A nanobody against a Vibrionaceae polyketide cyclase

The surface this nanobody covers on its target, a polyketide cyclase from Vibrionaceae, is rich in aromatic side chains. Several helices supply phenylalanines, a tryptophan and aliphatic residues, a strand adds a histidine and a glutamate, and loops bring further rings and charges. Every structure here is computed, and every change in binding is predicted rather than measured.

Target sequence: MKKMIASAVLGCMMFAGAATAEQLTLEEGQAIVKPFYDLFSLQDTEAQARANMSPDWQSYYSNTSYKNLDDTMKAVVGAFPKMVPDMKWTQDDISVTTENEVVVRGTLTGTPAGDTFFGQPVNGKPFSVMTLDIHTIEDGKVVKTYHIEDWFRGLGQMRPDAK

Starting nanobody: EVQLLESGGGLVQPGGSLRLSCAASGRIDEIQFLAWFRQAPGKERELVSEIKIFGDTYYADSVKGRFTISRDNSKNTLYLQMNSLKPEDTAVYYCNALNIYFLGADNYWGQGTLVTVSS

Modelled complex:
Amino acid sequence: MKKMIASAVLGCMMFAGAATAEQLTLEEGQAIVKPFYDLFSLQDTEAQARANMSPDWQSYYSNTSYKNLDDTMKAVVGAFPKMVPDMKWTQDDISVTTENEVVVRGTLTGTPAGDTFFGQPVNGKPFSVMTLDIHTIEDGKVVKTYHIEDWFRGLGQMRPDAK
Amino acid sequence: EVQLLESGGGLVQPGGSLRLSCAASGRIDEIQFLAWFRQAPGKERELVSEIKIFGDTYYADSVKGRFTISRDNSKNTLYLQMNSLKPEDTAVYYCNALNIYFLGADNYWGQGTLVTVSS
């Protein structure tokens, strides 16, 4: 049984790659998404991130609502570094699905610079929240992302009474 | 978009009670955070109480045991029951609804209702 499987694999698989859609490797998936995540650690990687994204990229913050690439970059590169000048993202896990989706779990940390964060009072303490993203890859580019961040827990960490 | 309208403020003696209501123009059962803030004359706006989507509550130390936040999702209404009122509770009370998304927030405020506690 084991030897028969090995024979079939050696004979057929070496030359059949052109007939089937190519499965994204973990290394390829990591390379595609890395420049985008580097923005969340305040690296100057916007040009590299955009090169790995479809111009029509949709970033879903709910099942039905999304932001486009330009609005996302305005927030990530422009607004958030001012609001959270010590922002840092750390990768905790990455995987690639059989549907060529890159799934990334991470931790976002930072300390709001002012007395408010999205109009809510904060206490000068940092937040630390889990992030989870599912990126759909087509032709080496991110075409769609579903994402969630645990702001439910994050706002609780920053409350005035949490001092 | 959600619009919020507060009611139930007024003049009350120390030790008295008031119930504030906040009627929402949209569904509140999907709002992550519903809250009451207050702003006394010459002071900064402060968080009084909050209720999260799954029922967890928060109360500022100055109101614990005296105030109760609640919601009725079927009526799209948030409540603040205020008992044992003190002159220090005199403020404009604001209703707030907040959803935070990574790249932004839906942050809605009412116009406020005045509570005056005076002997």
């Amino acid at each position: 049984m084991k030897k028969m499987i090995a024979s079939a694999v050696l004979g057929c698989m070496m030359f059949a790659g052109a007939a089937t859609a190519e499965q994204l490797t973990l290394e390829e998936g990591q390379a595609i998404v890395k420049p985008f995540y580097d923005l969340f650690s305040l690296q100057d990687t916007e040009a590299q991130a955009r090169a790995n994204m479809s111009p029509d990229w949709q970033s879903y913050y709910s099942n039905t609502s999304y932001k486009n690439l330009d609005d996302t970059m305005k927030a990530v590169v422009g607004a958030f570094p001012k609001m959270v000048p010590d922002m840092k993202w750390t990768q905790d896990d990455i995987s690639v699905t059989t549907e060529n989706e890159v799934v990334v779990r991470g931790t976002l940390t930072g300390t709001p610079a002012g007395d408010t964060f999205f109009g809510q009072p904060v206490n000068g303490k940092p937040f630390s929240v889990m992030t989870l993203d599912i990126h759909t890859i087509e032709d080496g580019k991110v075409v769609k992302t579903y994402h969630i961040e645990d702001w439910f827990r994050g706002l609780g960490q920053m409350r005035p009474d949490a001092k | 978009e959600v619009q919020l309208l507060e009611s139930g403020g007024g003049l009350v003696q120390p030790g008295g009670s008031l119930r504030l209501s906040c009627a929402a123009s949209g569904r509140i059962d999907e709002i992550q955070f519903l809250a009451w803030f207050r702003q006394a004359p010459g002071k900064e706006r402060e968080l009084v109480s909050e209720i999260k989507i799954f029922g967890d509550t928060y109360y500022a130390d100055s109101v614990k045991g005296r105030f109760t936040i609640s919601r009725d999702n079927s009526k799209n209404t948030l409540y603040l029951q205020m008992n044992s009122l003190k002159p220090e509770d005199t403020a404009v009370y604001y209703c707030n609804a907040l959803n935070i998304y990574f790249l932004g927030a839906d942050n809605y405020w009412g116009q406020g209702t005045l509570v005056t506690v005076s002997s």

Numbering runs sequentially along each chain, without an antibody scheme. At the start, the nanobody's CDR3 reaches the target's Phe40, Val76, Phe80 and Phe118, while CDR1 and CDR2 gather around target Phe152. Each mutant is built from and compared with the template, the best design so far. Mutations are always in the binder.

1. F33L/N107D is disfavored by the calculation. In the template, Phe33 of CDR1 rests against the target's Phe152 and Leu155, and Asn107 of CDR3 hydrogen-bonds to target Gln120 and the Phe118 backbone. Leucine has no ring and aspartate has no side-chain hydrogen bond donor, so either could be responsible. The mutant has no reliable pose from which to read new contacts.

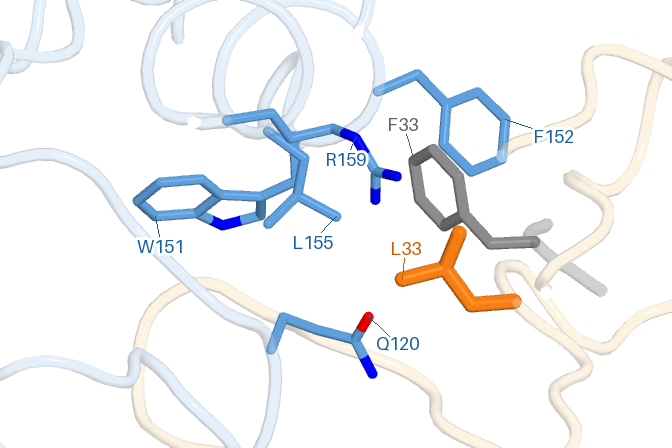
F33L with target Trp151, Phe152 and Leu155, showing the old side chain in gray, the new one in orange and the target's residues in blue. Each close-up shows one of several predicted models, with close polar atoms joined by dashes; a bond that most other predictions lack is treated as absent in the text.

2. Q32L/F33Y is predicted to weaken binding. Both original CDR1 residues touch the target's Phe152. Leucine removes a polar amide and tyrosine adds a hydroxyl, modest changes on paper, but the model cannot place this binder with confidence, and their effects cannot be separated.

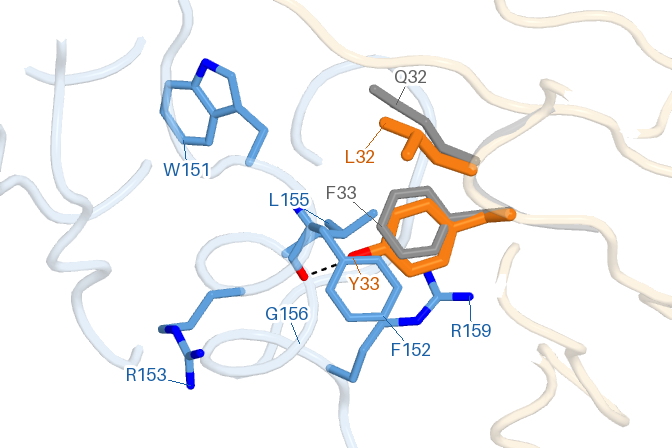
Q32L and F33Y with target Trp151, Phe152, Arg153 and Leu155.

3. With E50K/I53L, predicted binding is reduced. In CDR2, Glu50 forms a salt bridge with target Arg159, and Ile53 leans on target Phe152. Lysine would set one positive charge against another, a plausible cause, although the pose is uncertain and the reshaped side chain at 53 may contribute.

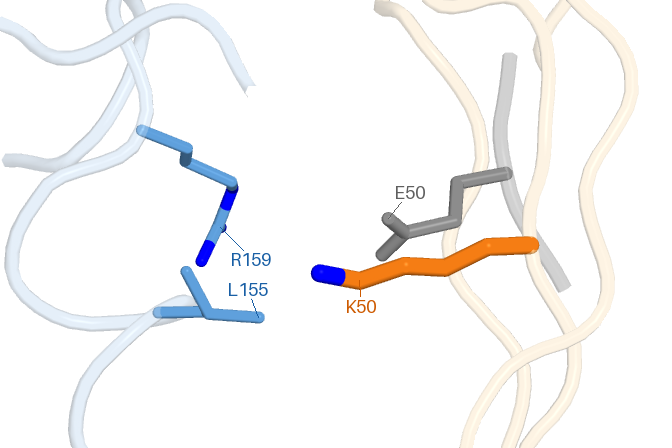
E50K with target Leu155 and Arg159.

4. The calculation disfavors F33P/Y58L. Proline removes the CDR1 ring that meets the target's Phe152 and Leu155 and constrains the backbone, while leucine replaces a CDR2 tyrosine lying against target Asp161. No dependable pose emerges to show which matters more.

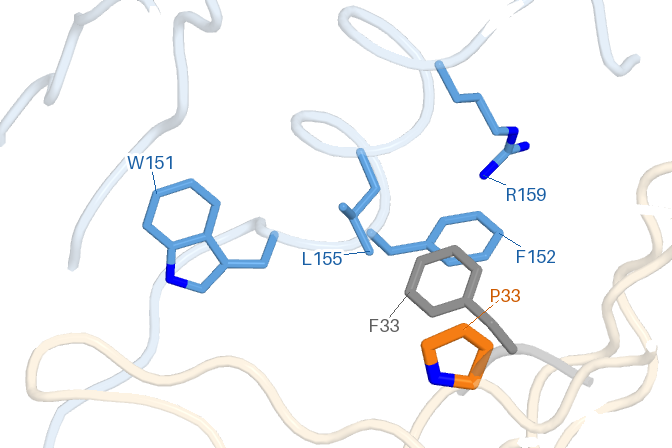
F33P with target Trp151, Phe152, Leu155 and Arg159.

5. G104E is predicted to strengthen binding greatly. Gly104 in CDR3 only grazes the target's Phe118, whereas glutamate forms a salt bridge with Lys67 on a target loop. The gain probably comes from giving a nearly idle position a charged partner, while sparing the hydrophobic residues next to it. This mutant becomes the template.

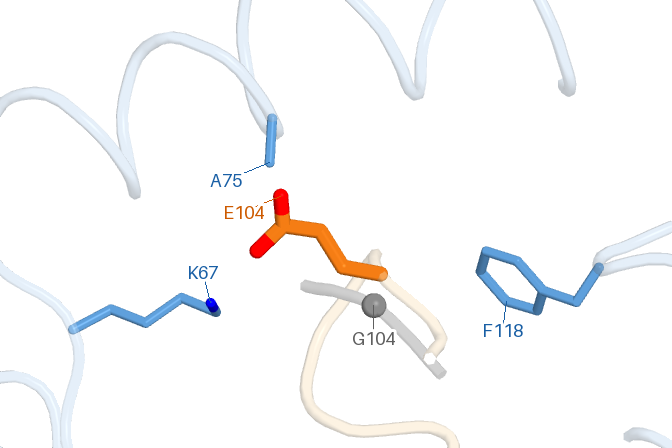
G104E with target Lys67, Ala75 and Phe118.

6. T57L leaves predicted binding essentially unchanged. Neither threonine nor leucine at this CDR2 position makes lasting contact with the target, so the extra hydrophobic surface has nothing to cover. Elsewhere, binder Ile100 picks up target Leu155 and binder Tyr101 gains a backbone hydrogen bond to target Trp151, without evident benefit. The template keeps Thr57.

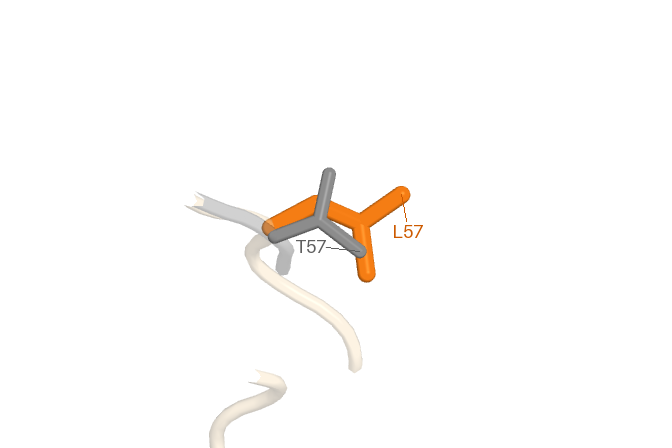
T57L, with the old binder laid onto the new pose and no target residue close enough to draw.

7. L98I is strongly disfavored by the calculation. Both side chains at this CDR3 position lie against the target's Gln120, and binder Ile100 even gains contact with target Leu155, so the contacts do not explain the loss. Isoleucine branches closer to the backbone, which might disturb the shape of the loop. Leu98 stays.

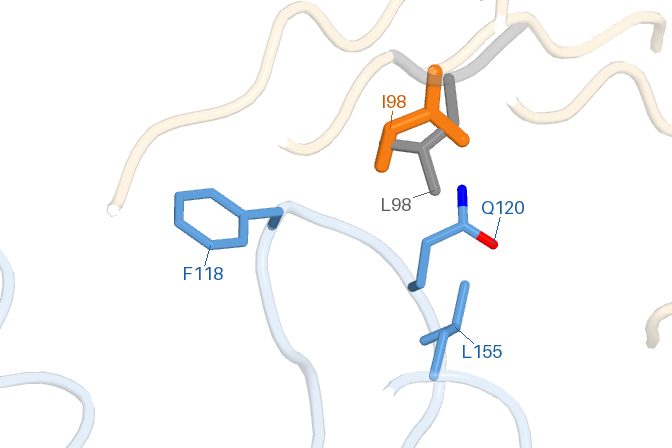
L98I with target Phe118, Gln120 and Leu155.

8. Predicted binding is reduced for F33Y/E104D. Tyr33 keeps the contacts with target Phe152 and Leu155 and adds a hydrogen bond to the target's Trp151 backbone. Asp104, one carbon shorter than glutamate, touches target Ala75 but loses the salt bridge to Lys67. There are other shifts too, including binder Leu47 moving from target Arg159 to Pro121. Insufficient reach at 104 is an appealing explanation, though the tyrosine may share the cost.

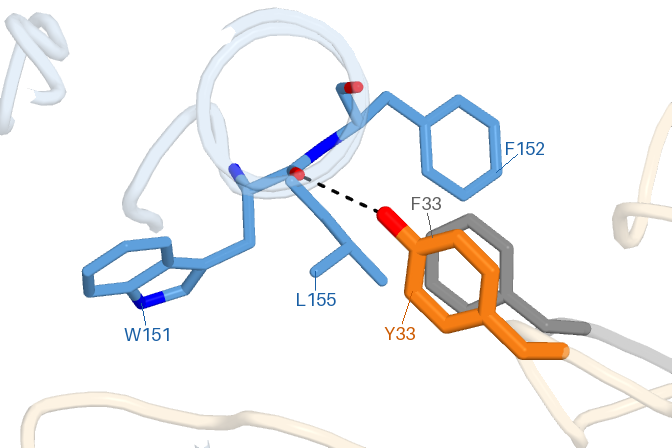
F33Y with target Trp151, Phe152 and Leu155.

9. E50A is predicted to weaken binding. Alanine touches the target's Phe152 but gives up the salt bridge to Arg159. Binder Glu46 also comes near the like charge of target Asp161, Phe33 loses target Leu155, and Phe102 loses its backbone hydrogen bond to target Glu149. Although a few new contacts appear, this result and mutant 3 suggest that the acid at 50 helps seat the whole binder.

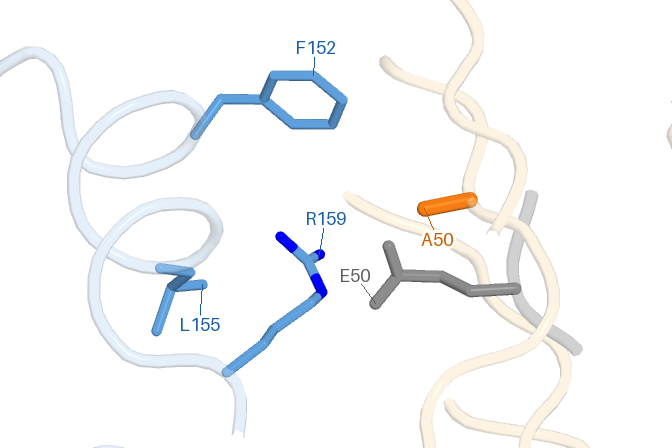
E50A with target Phe152, Leu155 and Arg159.

10. For A105M, predicted binding is sharply reduced. Alanine in this CDR3 position sits against the target's Phe118. Methionine does too, but gains no new partner, and binder Asn96 loses its hydrogen bond to target Gln120. The space beside the ring may be too tight for a long side chain, however well its chemistry seems to match.

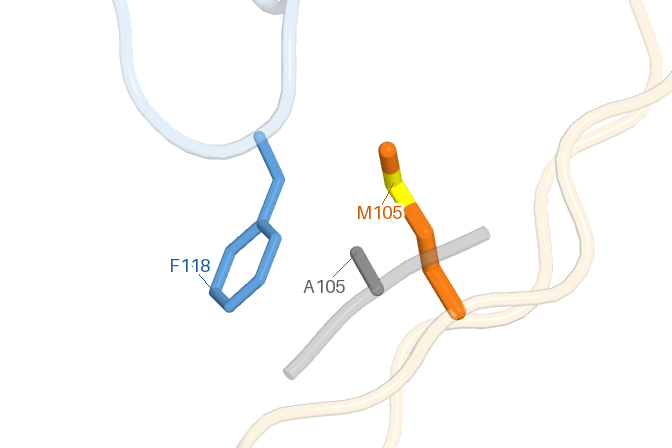
A105M with target Phe118.

11. The calculation strongly disfavors F33D, and gives it no trustworthy pose. The template's ring covers the target's Phe152 and Leu155. Aspartate would cover less and would have to shed water from its charge beside nonpolar neighbors. As a single mutation, this is direct evidence that position 33 matters in the model.

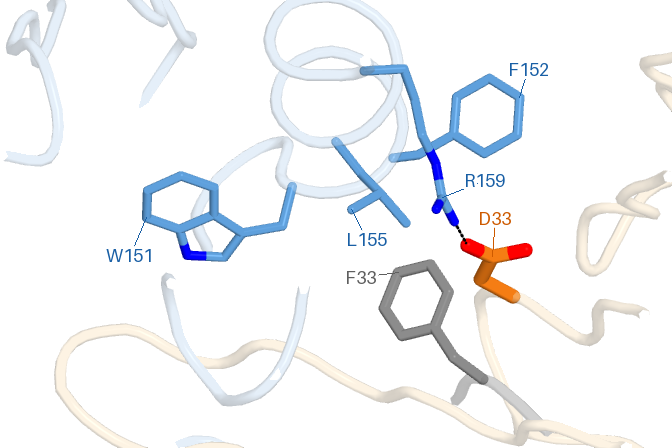
F33D with target Trp151, Phe152, Leu155 and Arg159.

12. F33Y/F102D is predicted to weaken binding. Tyr33 retains its hydrophobic partners and hydrogen-bonds to the target backbone at Trp151 and Phe152. In CDR3, Phe102 meets target Phe40, His147 and Glu149, with a backbone hydrogen bond to the last. Asp102 keeps His147, moves that bond to Trp151 and forms a salt bridge with Lys67, but it leaves Phe40 and sits near negatively charged Glu149. Lost packing and repulsion may outweigh the new bonds, though Tyr33 again clouds the comparison.

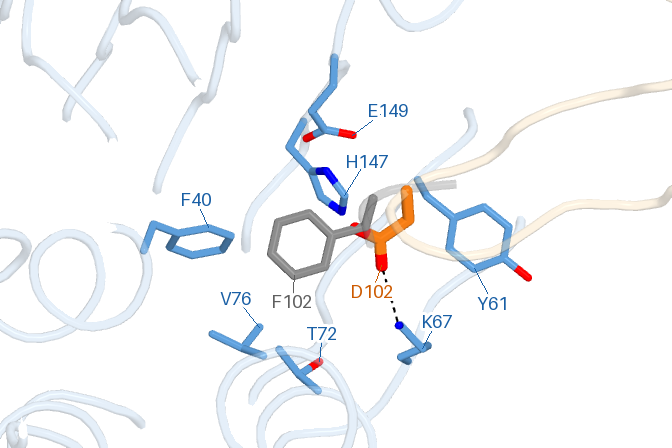
F102D with target Phe40, Lys67, His147 and Glu149.

13. F102K/A105M is heavily disfavored by the calculation. Lysine could in principle pair with the target's Glu149, but it replaces a ring that meets Phe40, and methionine again takes the alanine's place beside target Phe118. The pose is too uncertain to interpret. Since A105M alone causes a large predicted loss, this says little about the lysine.

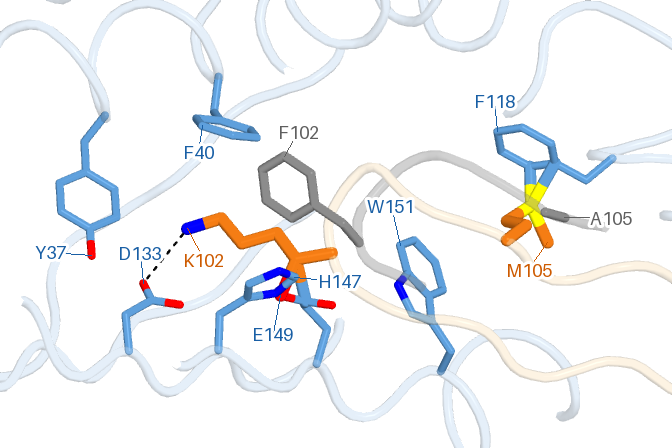
F102K and A105M with target Phe40, Phe118, His147 and Glu149.

14. With N96T/F102L, predicted binding is about the same. Thr96 in CDR3 gives up the asparagine's hydrogen bond to target Gln120 and finds no steady replacement. Leu102 preserves the contacts with target Phe40, His147 and Glu149 and adds a backbone hydrogen bond to Trp151, while binder Leu103 reaches target Met87. Either both mutations are tolerated or their effects cancel. The template stays.

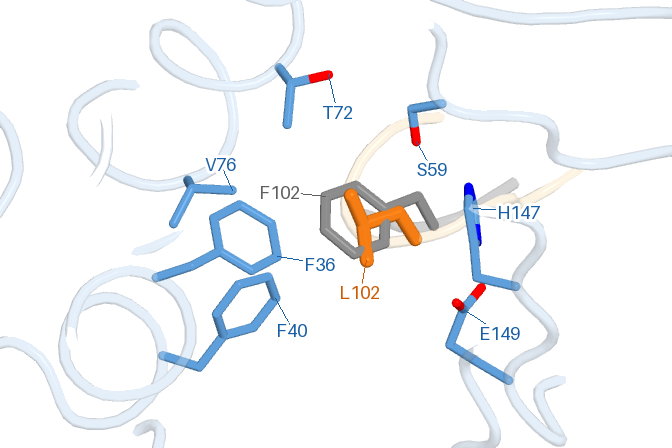
F102L with target Phe36, Phe40, His147 and Glu149.

15. F102L alone also leaves predicted binding essentially unchanged. Leucine makes the same contacts as in mutant 14, suggesting that position 102 needs hydrophobic bulk more than an aromatic ring. The comparison also implies that the Asn96 hydrogen bond contributes little, at least alongside Leu102, so its loss is unlikely to account for mutant 10. Phe102 is retained.

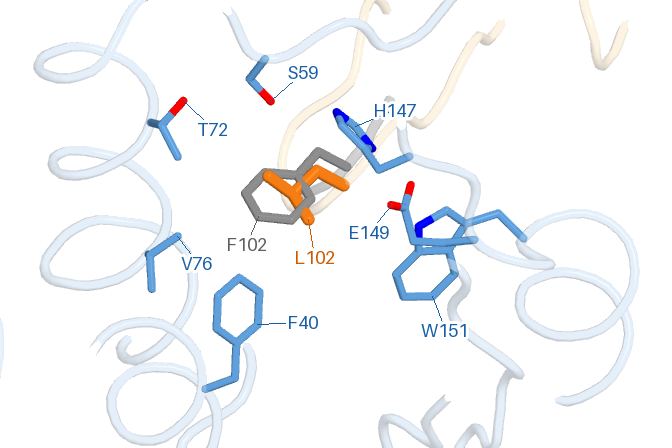
F102L with target Phe40, His147, Glu149 and Trp151.

16. Y58R/L103V is favored by the calculation. In the template, Tyr58 of CDR2 only brushes the target's Asp161, whereas arginine forms a salt bridge with it and lies along target Arg159. In CDR3, the smaller Val103 keeps leucine's contacts with target Phe40, Val76 and Phe80 and adds Ala75, while binder Phe102 gains target Phe36. The new charge pair, a closer hydrophobic fit or both could explain the improvement. Both mutations are carried forward.

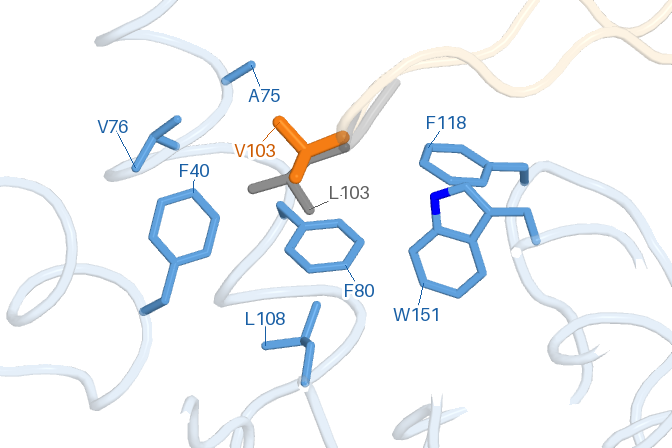
L103V with target Phe40, Ala75, Val76 and Phe80.

The best design overall is therefore Y58R/L103V/G104E, with a confidently modelled interface and predicted binding far better than at the start.

Final nanobody: EVQLLESGGGLVQPGGSLRLSCAASGRIDEIQFLAWFRQAPGKERELVSEIKIFGDTRYADSVKGRFTISRDNSKNTLYLQMNSLKPEDTAVYYCNALNIYFVEADNYWGQGTLVTVSS

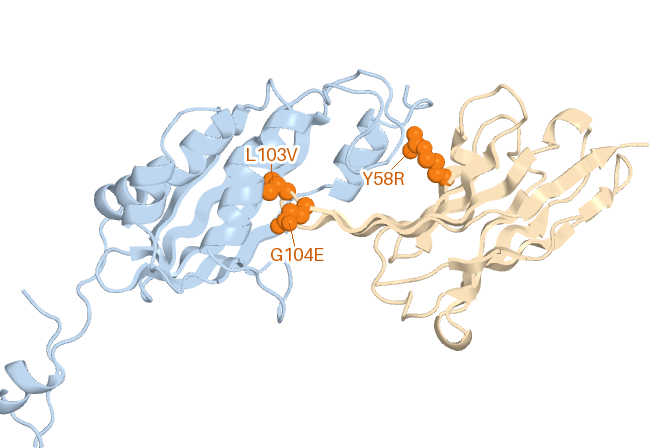
The whole final complex, with the target in pale blue, the binder in pale orange and the side chains that differ from the start as orange spheres.

On this target, the predictions favor hydrophobic side chains in two places. One is CDR3, with phenylalanine or leucine at 102 and an aliphatic residue at 103 facing the target's Phe40 and its neighbors. The other is binder Phe33, against target Phe152 and Leu155. No mutant that replaces it matches its template, although only aspartate is tested alone. Shape seems to matter near the target's Phe118 and Gln120, where the calculation prefers alanine to methionine at 105 and leucine to isoleucine at 98.

Around these patches, the predictions favor complementary charges with enough reach: binder Glu104 for target Lys67, Glu50 for Arg159 and, with the credit shared with Val103, Arg58 for Asp161. Binder positions 57 and 96 appear more forgiving. The changes to avoid are an acid at 33, loss of the acid at 50, branching near the backbone at 98 and bulk at 105. On the less direct evidence of double mutants, an acid at 102 and a shorter acid at 104 also look unfavorable.